Designing a minibinder against histone H2A

The target is histone H2A from Nephilidae: MPGKTKKKLSKYEKYLRHKNIAIDWVRNNLKEIIKGDVDHETALYMASVLDYAIAEVVEVSNEIANARHSPSGVIEVEDIKATLDLDLELHQLFETCMIIYEMWRYYDSM

The starting binder is: VKLSEEAMRVLLRLMLILSKSMAKELNEAFKELKEKKEKGEEVDDEEVEEAIKKAVKKSFGKFGVFASLKNDDEEAVKFLVKAAKKAFKEIEKE

A model of the two together, with the target as the first chain:
């Protein structure tokens, strides 16, 4: 097969590097959960999904922070909670995660 | 865009919980799709969507805390499928 020695520098890798997603963070967390090798494409797909979810939450939270006239434009925890309460898709996706998080906060405060 | 230190911790913790909830089933689904590609089989957007949807529903049904989402988890599945499809399409355009 002549001429095709080109490495598959996938558009995933180019996109994720441009978006500043922490692929290594995703890979390390998946390795701990699976207790085994994590396929490179699996890490890229999961990083893409998490990057998109993070971007969505941050975007809506920023709109909420701006609407309450945050002096420095800084997103606070209350903005994230409001986002998850108001946006139906994000609410249903993260409802159980918020319950688990609030249980952990309560336990730590004891 | 700036997040306070506490908001950053909450966001990362939520992402970690979500990742742990889905990691095993998603990894298995992506491995199956990769095996198809290595055999020269076609893997189109519809098959990726179904594999992700199946993995997410299986993940929610396997964990006791998430069992209540099993019958009404359509919005969560739609969000994850939409996110993956958009990321995949943007990568292919570039």

All structures and binding outcomes described here are computed predictions, and none has been measured.

Round 1. With threonine in place of the binder's Ser4, predicted binding parallels that of the starting design. Neither version settles into a reliable pose, so this loop position has no contacts to compare. The starting design remains the current lead.

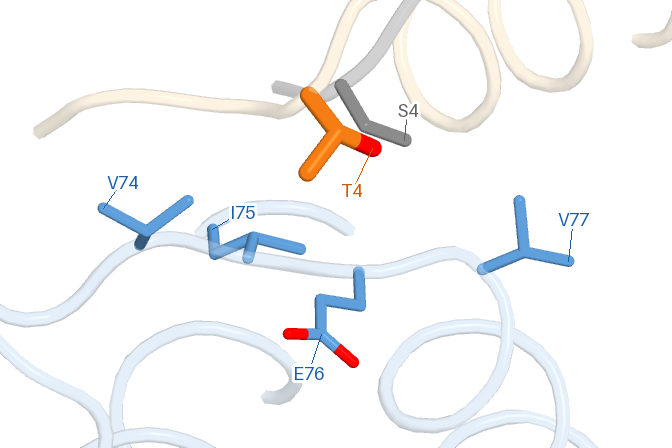
Threonine (orange) in place of Ser4 (gray), with target Val74, Ile75, Glu76 and Val77 (blue). In every panel, a dashed line is a polar contact in that particular model; the text counts only contacts that most of the models share.

Round 2. With phenylalanine in place of Met15 in helix 1 and leucine in place of Phe79 in helix 3, predicted affinity hardly moves. The binder still lacks a dependable placement on the target, and neither swap is kept.

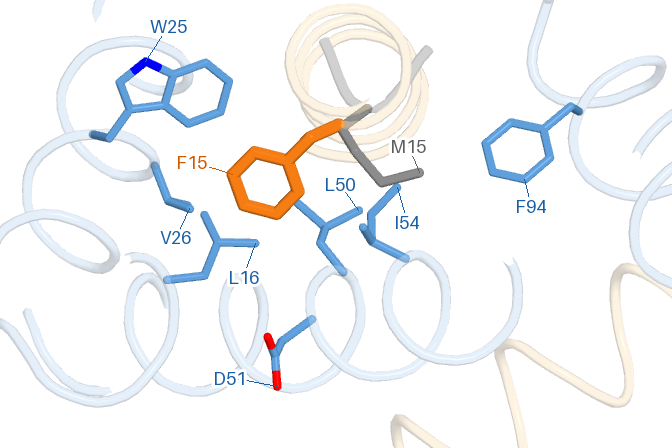
Phenylalanine in place of Met15, with target Trp25, Leu50, Ile54 and Phe94.

Round 3. If glycine goes in place of Glu75 in helix 3, the current lead is expected to be outperformed. A defined pose emerges, with the Gly75 backbone hydrogen bonding to target Gln92. Removing a negative charge near target Glu89 may let the helix approach. The swap is carried forward.

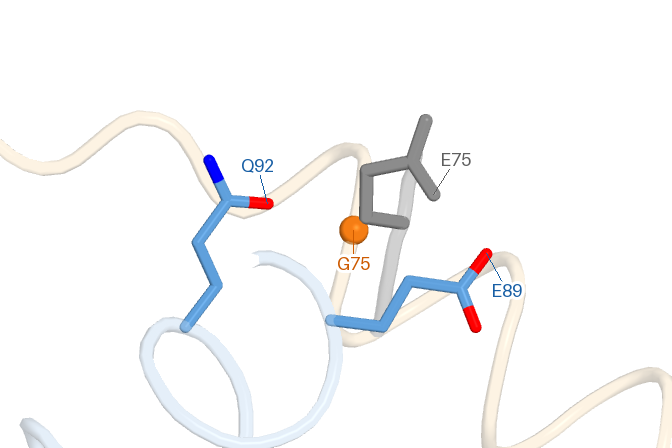
Glycine in place of Glu75, with target Glu89 and Gln92.

Round 4. The variant with methionine in place of Leu18 in helix 1 and alanine in place of Gly75 is predicted to fall far behind the current lead. Leu18 rests against target Leu50, Leu93 and Phe94, and Gly75 bonds to target Gln92. The variant cannot be placed reliably, and either swap could be responsible.

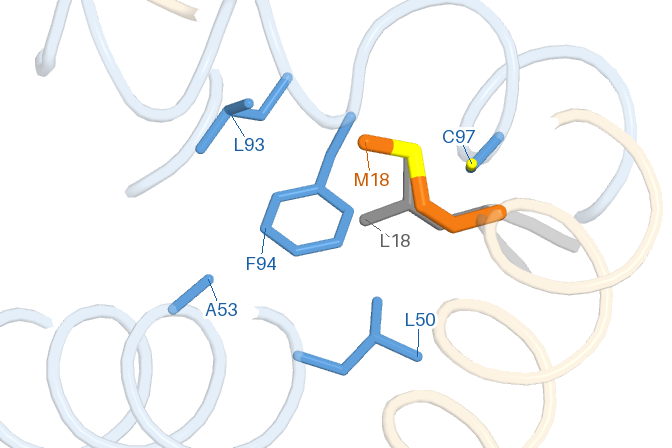
Methionine in place of Leu18, with target Leu50, Leu93 and Phe94.

Round 5. With leucine in place of Ala84 and isoleucine in place of Ala87, modelled affinity moves downward. Both helix 3 alanines graze target Val49, and Ala87 also brushes target Tyr45 and Ser48. The pose becomes uncertain, perhaps because there is little room for larger side chains.

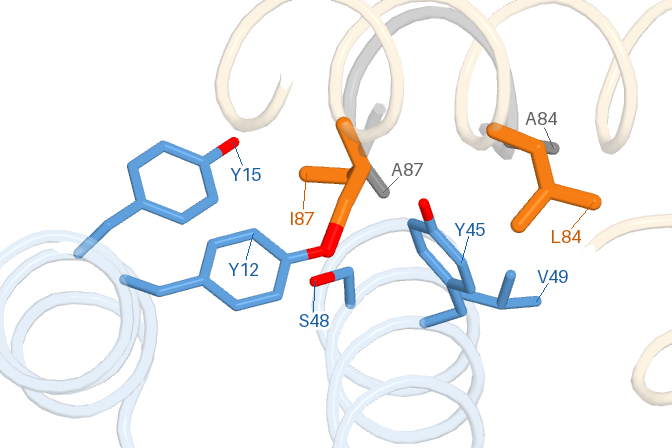
Leucine in place of Ala84 and isoleucine in place of Ala87, with target Tyr45, Ser48 and Val49.

Round 6. If leucine alone goes in place of Phe79, the current lead is predicted to remain the better binder. The aromatic ring spans target Tyr52, Ala53, Glu56, Leu90 and Leu93. Leucine loses both target leucines, suggesting that it is too small for this patch. The salt bridge from binder Lys82 to target Glu89 also disappears.

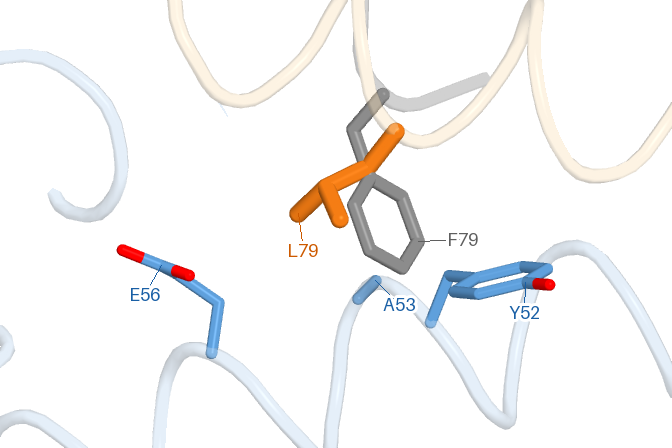
Leucine in place of Phe79, with target Tyr52, Ala53 and Glu56, and the old binder overlaid on the new pose.

Round 7. With leucine in place of Phe79 and histidine in place of Ala83, computed binding falls short of the current lead's. Ala83 lies one helical turn from Phe79, and both touch target Tyr52. No clear pose survives. Since Leu79 is unfavorable alone, the histidine's share is uncertain.

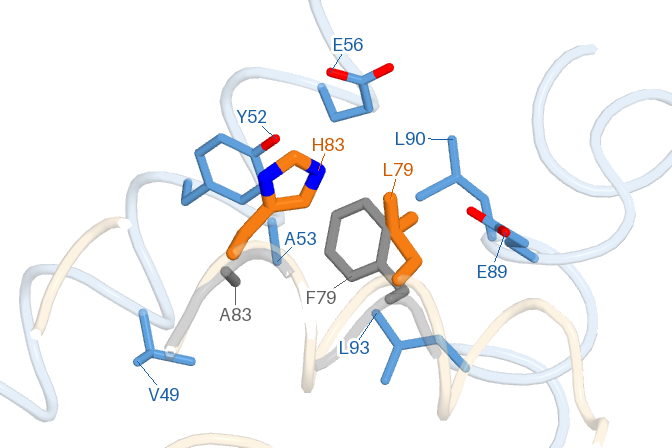
Leucine in place of Phe79 and histidine in place of Ala83, overlaid on the earlier pose, with target Tyr52, Leu90 and Leu93.

Round 8. With aspartate in place of Leu16 and glutamine in place of Leu18, predicted affinity drops. In the current lead, Leu16 meets target Asn29, while Leu18 sits among target Leu50, Leu93 and Phe94. The variant has no trustworthy pose, plausibly because polar groups are costly to bury on this face of helix 1.

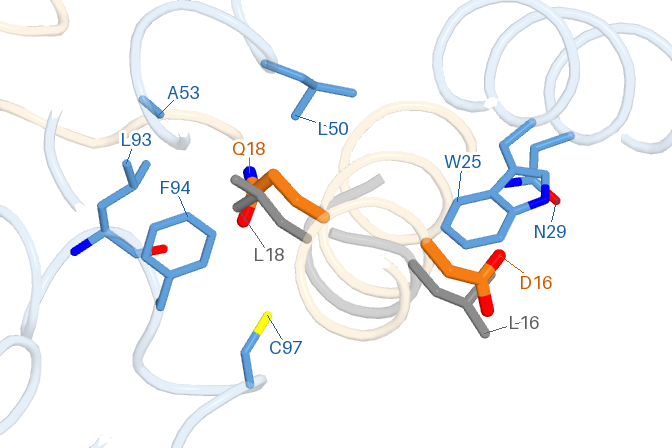
Aspartate in place of Leu16 and glutamine in place of Leu18, with target Asn29, Leu50, Leu93 and Phe94.

Round 9. If alanine goes in place of Leu14 and valine in place of Ile17, the current lead is predicted to be surpassed. Ala14 keeps target Phe94 and Cys97 but gives up target Met98. Val17 retains target Cys97, Ile100, Tyr101 and Trp104. Nearby, binder Leu11 trades target Val57 for target Phe94. Smaller side chains may let helix 1 seat more comfortably, although neither swap is tested alone. Both are kept.

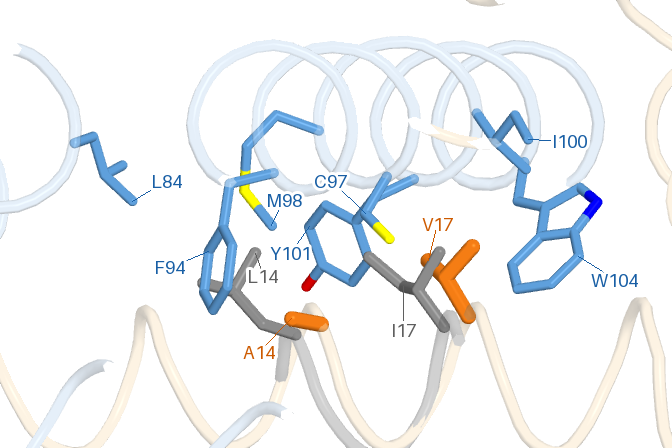
Alanine in place of Leu14 and valine in place of Ile17, with target Phe94, Cys97, Tyr101 and Trp104.

Round 10. The variant with methionine in place of both Arg13 and Val17 is predicted to underperform the current lead by a wide margin. Position 13 exchanges target Met98 for target Cys97, while position 17 gains target Thr96 but leaves target Tyr101 and Trp104. Binder Lys20 also loses that tryptophan, so poorer packing on these rings may contribute.

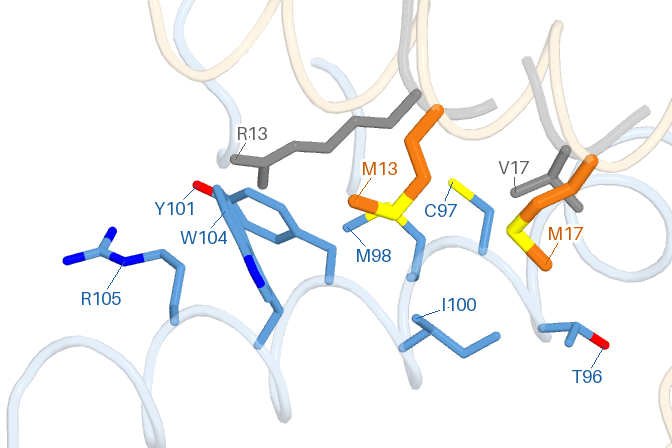
Methionine in place of Arg13 and Val17, with target Cys97, Met98, Tyr101 and Trp104.

Round 11. With phenylalanine in place of Leu16 and asparagine in place of Lys82, computed affinity falls sharply. Phe16 leans on target Ile33, which leucine only skims. Asn82 makes no lasting contact, forfeiting the salt bridge to target Glu89. Binder Lys78 takes up that bridge, however, so lost charge pairing is at most a partial explanation.

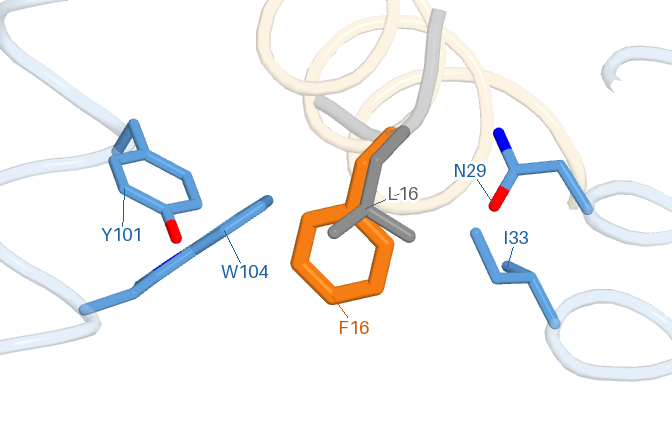
Phenylalanine in place of Leu16, with target Asn29, Ile33, Tyr101 and Trp104.

Round 12. If threonine goes in place of Phe79 and isoleucine in place of Phe88, the current lead is expected to remain much the better binder. Phe79 covers a patch including target Tyr52, Leu90 and Leu93, and Phe88 meets target Tyr45. Without the two rings the pose is unresolved, suggesting that one or both anchor helix 3.

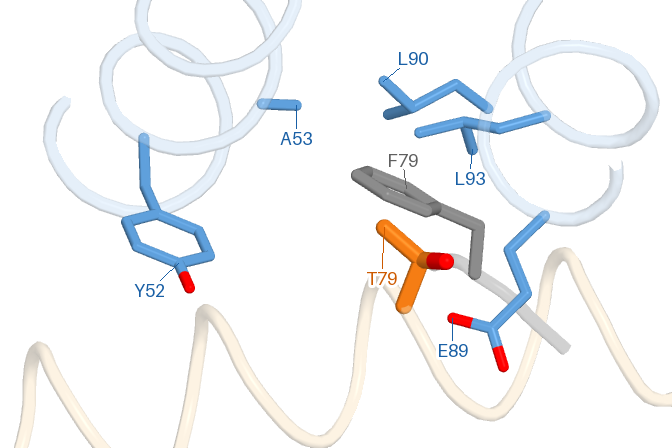
Threonine in place of Phe79, with target Tyr52, Leu90 and Leu93.

Round 13. With isoleucine in place of Ala23 in helix 1, predicted binding trails far behind the current lead's. Alanine touches target Leu30, and isoleucine adds target Ile34 and Met46. Yet the pose shifts, separating binder Leu11 from target Phe94 and binder Arg13 from target Tyr101. The local gain seems to cost a better fit elsewhere.

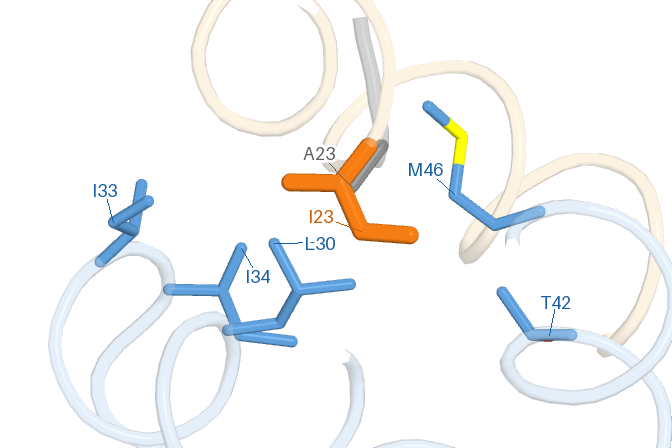
Isoleucine in place of Ala23, with target Leu30, Ile34 and Met46.

Round 14. With lysine in place of Leu18 and serine in place of Ala23, modelled affinity moves steeply downward. Leu18 contacts target Leu50 and Cys97, and Ala23 contacts target Leu30. The variant finds no convincing placement, probably because these nonpolar surroundings offer little to a charge or a hydroxyl.

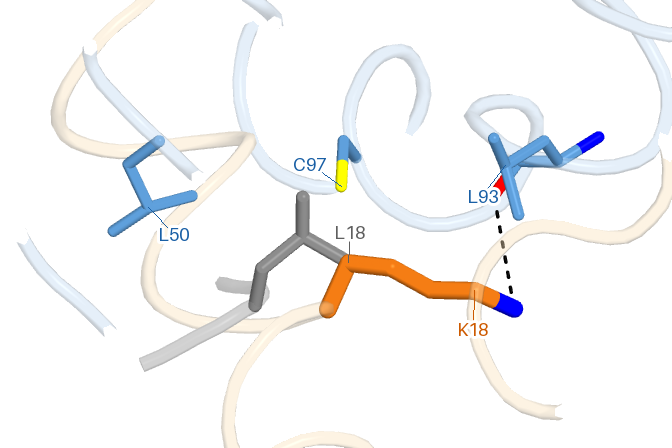
Lysine in place of Leu18, with target Leu50, Leu93 and Cys97.

Round 15. If isoleucine goes in place of Ala23 and arginine in place of Lys82, the current lead is predicted to be outperformed. Ile23 extends from target Leu30 to target Ile33, Thr42 and Met46. Arg82 preserves the salt bridge to target Glu89 and adds a hydrogen bond to target Tyr52. Only the arginine distinguishes this variant from that of round 13, so it may steady a pose that accommodates isoleucine. Both swaps are carried forward.

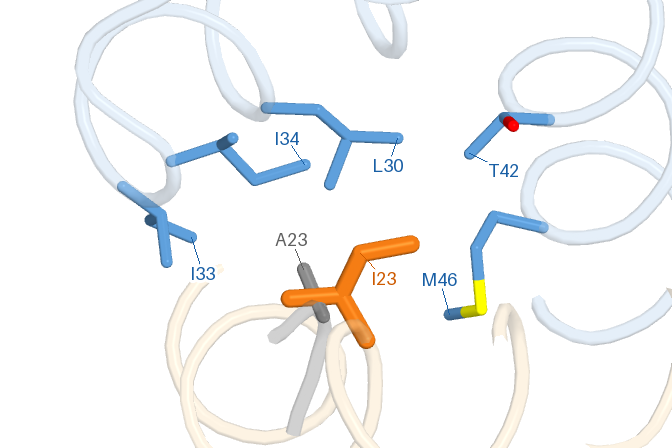
Isoleucine in place of Ala23, with target Leu30, Ile33, Thr42 and Met46.

Round 16. The variant with serine in place of Leu11 and alanine in place of Glu90 is predicted to bind far less well than the current lead. Leu11 presses against target Val57 and Ile80, which serine scarcely reaches. In helix 3, Ala90 loses the glutamate's contact with target Tyr12. Either loss of packing could matter.

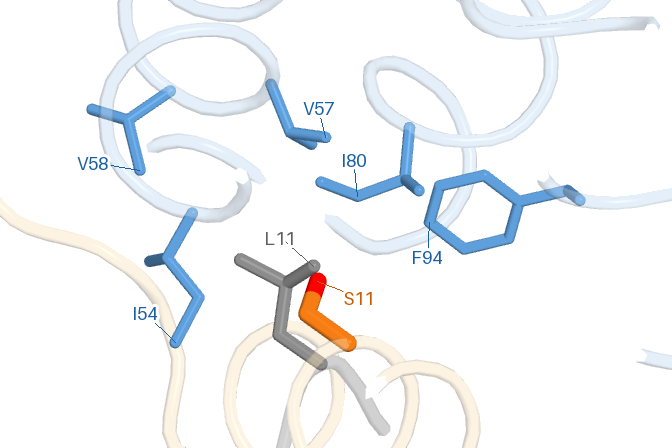
Serine in place of Leu11, with target Val57 and Ile80.

Round 17. With tyrosine in place of Asp72 and isoleucine in place of Ala83, expected affinity declines. Loop position 72 loses its faint contact with target Gln92. Ile83 keeps target Tyr52 and adds target Val49 and Glu56, but binder Phe79 loses its packing on that tyrosine and binder Arg82 its hydrogen bond. Isoleucine may be crowding its neighbors.

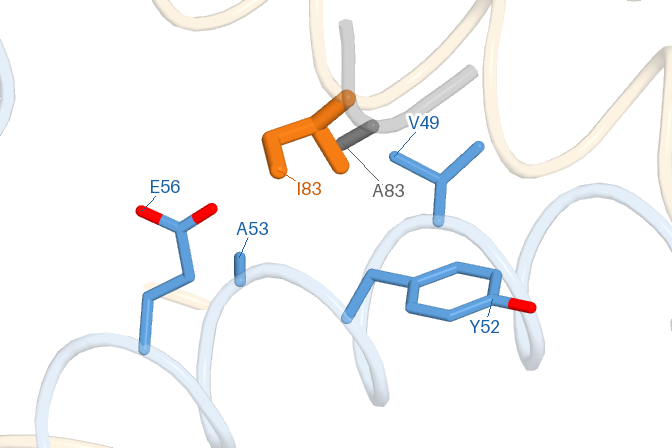
Isoleucine in place of Ala83, with target Val49, Tyr52 and Glu56.

Round 18. If glutamine goes in place of Ala7 in helix 1 and phenylalanine in place of Leu16, the current lead is predicted to remain by far the stronger binder. Gln7 keeps target Val77 but loses target Glu76. Phe16 spreads beyond target Asn29 to a patch including target Trp25, Leu30 and Leu50. The pose shifts, and binder Lys2 and Ser4 lose their backbone hydrogen bonds to target Ile75, which may outweigh the new packing.

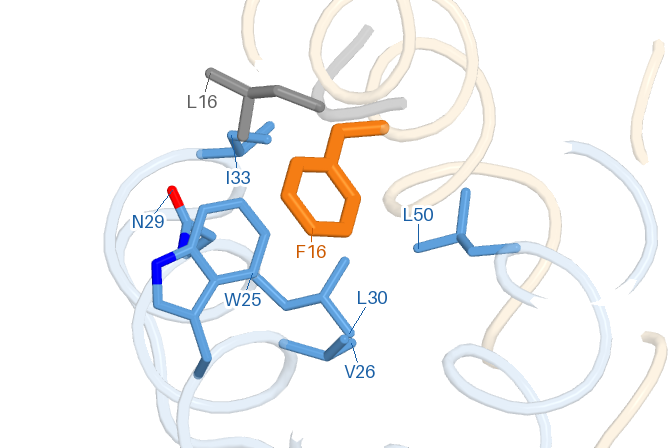
Phenylalanine in place of Leu16, with target Trp25, Asn29, Leu30 and Leu50.

Round 19. With aspartate in place of Glu38 and leucine in place of Ala76, computed binding is weaker than the current lead's. Position 38 in helix 1 has no stable target contact in either form. Leu76 keeps target Leu93 and adds target Thr96, while binder Leu11, Met15 and Leu16 lose target Val57, Ala53 and Asn29, respectively. Extra bulk on helix 3 may disturb the seating of helix 1.

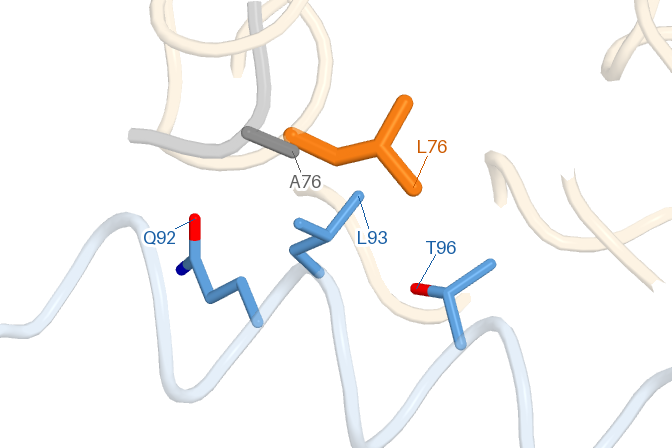
Leucine in place of Ala76, with target Gln92, Leu93 and Thr96.

The best design overall comes from round 15 and carries Ala14, Val17, Ile23, Gly75 and Arg82. It has a confidently modelled interface and is predicted to bind far better than the starting design.

Its sequence is: VKLSEEAMRVLLRAMLVLSKSMIKELNEAFKELKEKKEKGEEVDDEEVEEAIKKAVKKSFGKFGVFASLKNDDEGAVKFLVRAAKKAFKEIEKE

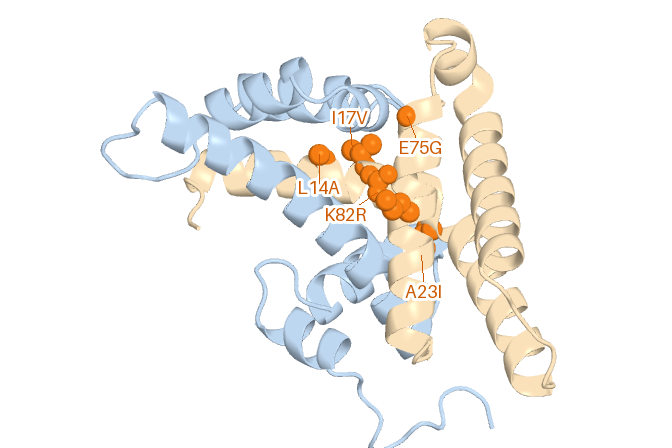
The final complex, with the target pale blue, the binder pale orange and side chains that differ from the start as orange spheres.

Against this target, the predictions favor a binder whose helices 1 and 3 present a mostly hydrophobic face. On helix 1, aliphatic Leu11 meets target Val57 and Ile80, and Leu18 meets target Leu50 and Ile99. The smaller pair Ala14 and Val17 is favored together, ending up against target Phe94 and Met103, and target Ile99 and Glu102, respectively. Ile23 covers target Leu30 and Met46, but is favored only alongside Arg82. The binder's opening loop adds backbone hydrogen bonds to target Ile75.

On helix 3, the predictions favor glycine at position 75 beside target Gln92, an aromatic ring at 79 spanning target Tyr52, Leu90 and Leu93, and arginine at 82 linking target Glu89 and Tyr52. Binder Phe88 supplies another ring against target Tyr45.

The predictions disfavor shrinking Phe79. They also argue against polar side chains at binder positions 11, 16 and 18, phenylalanine at 16, and added bulk at 76, 83, 84 and 87, although these warnings rest on paired swaps. Larger side chains repeatedly gain local contacts while predicted binding worsens, so each swap is best judged by its effect on the whole interface.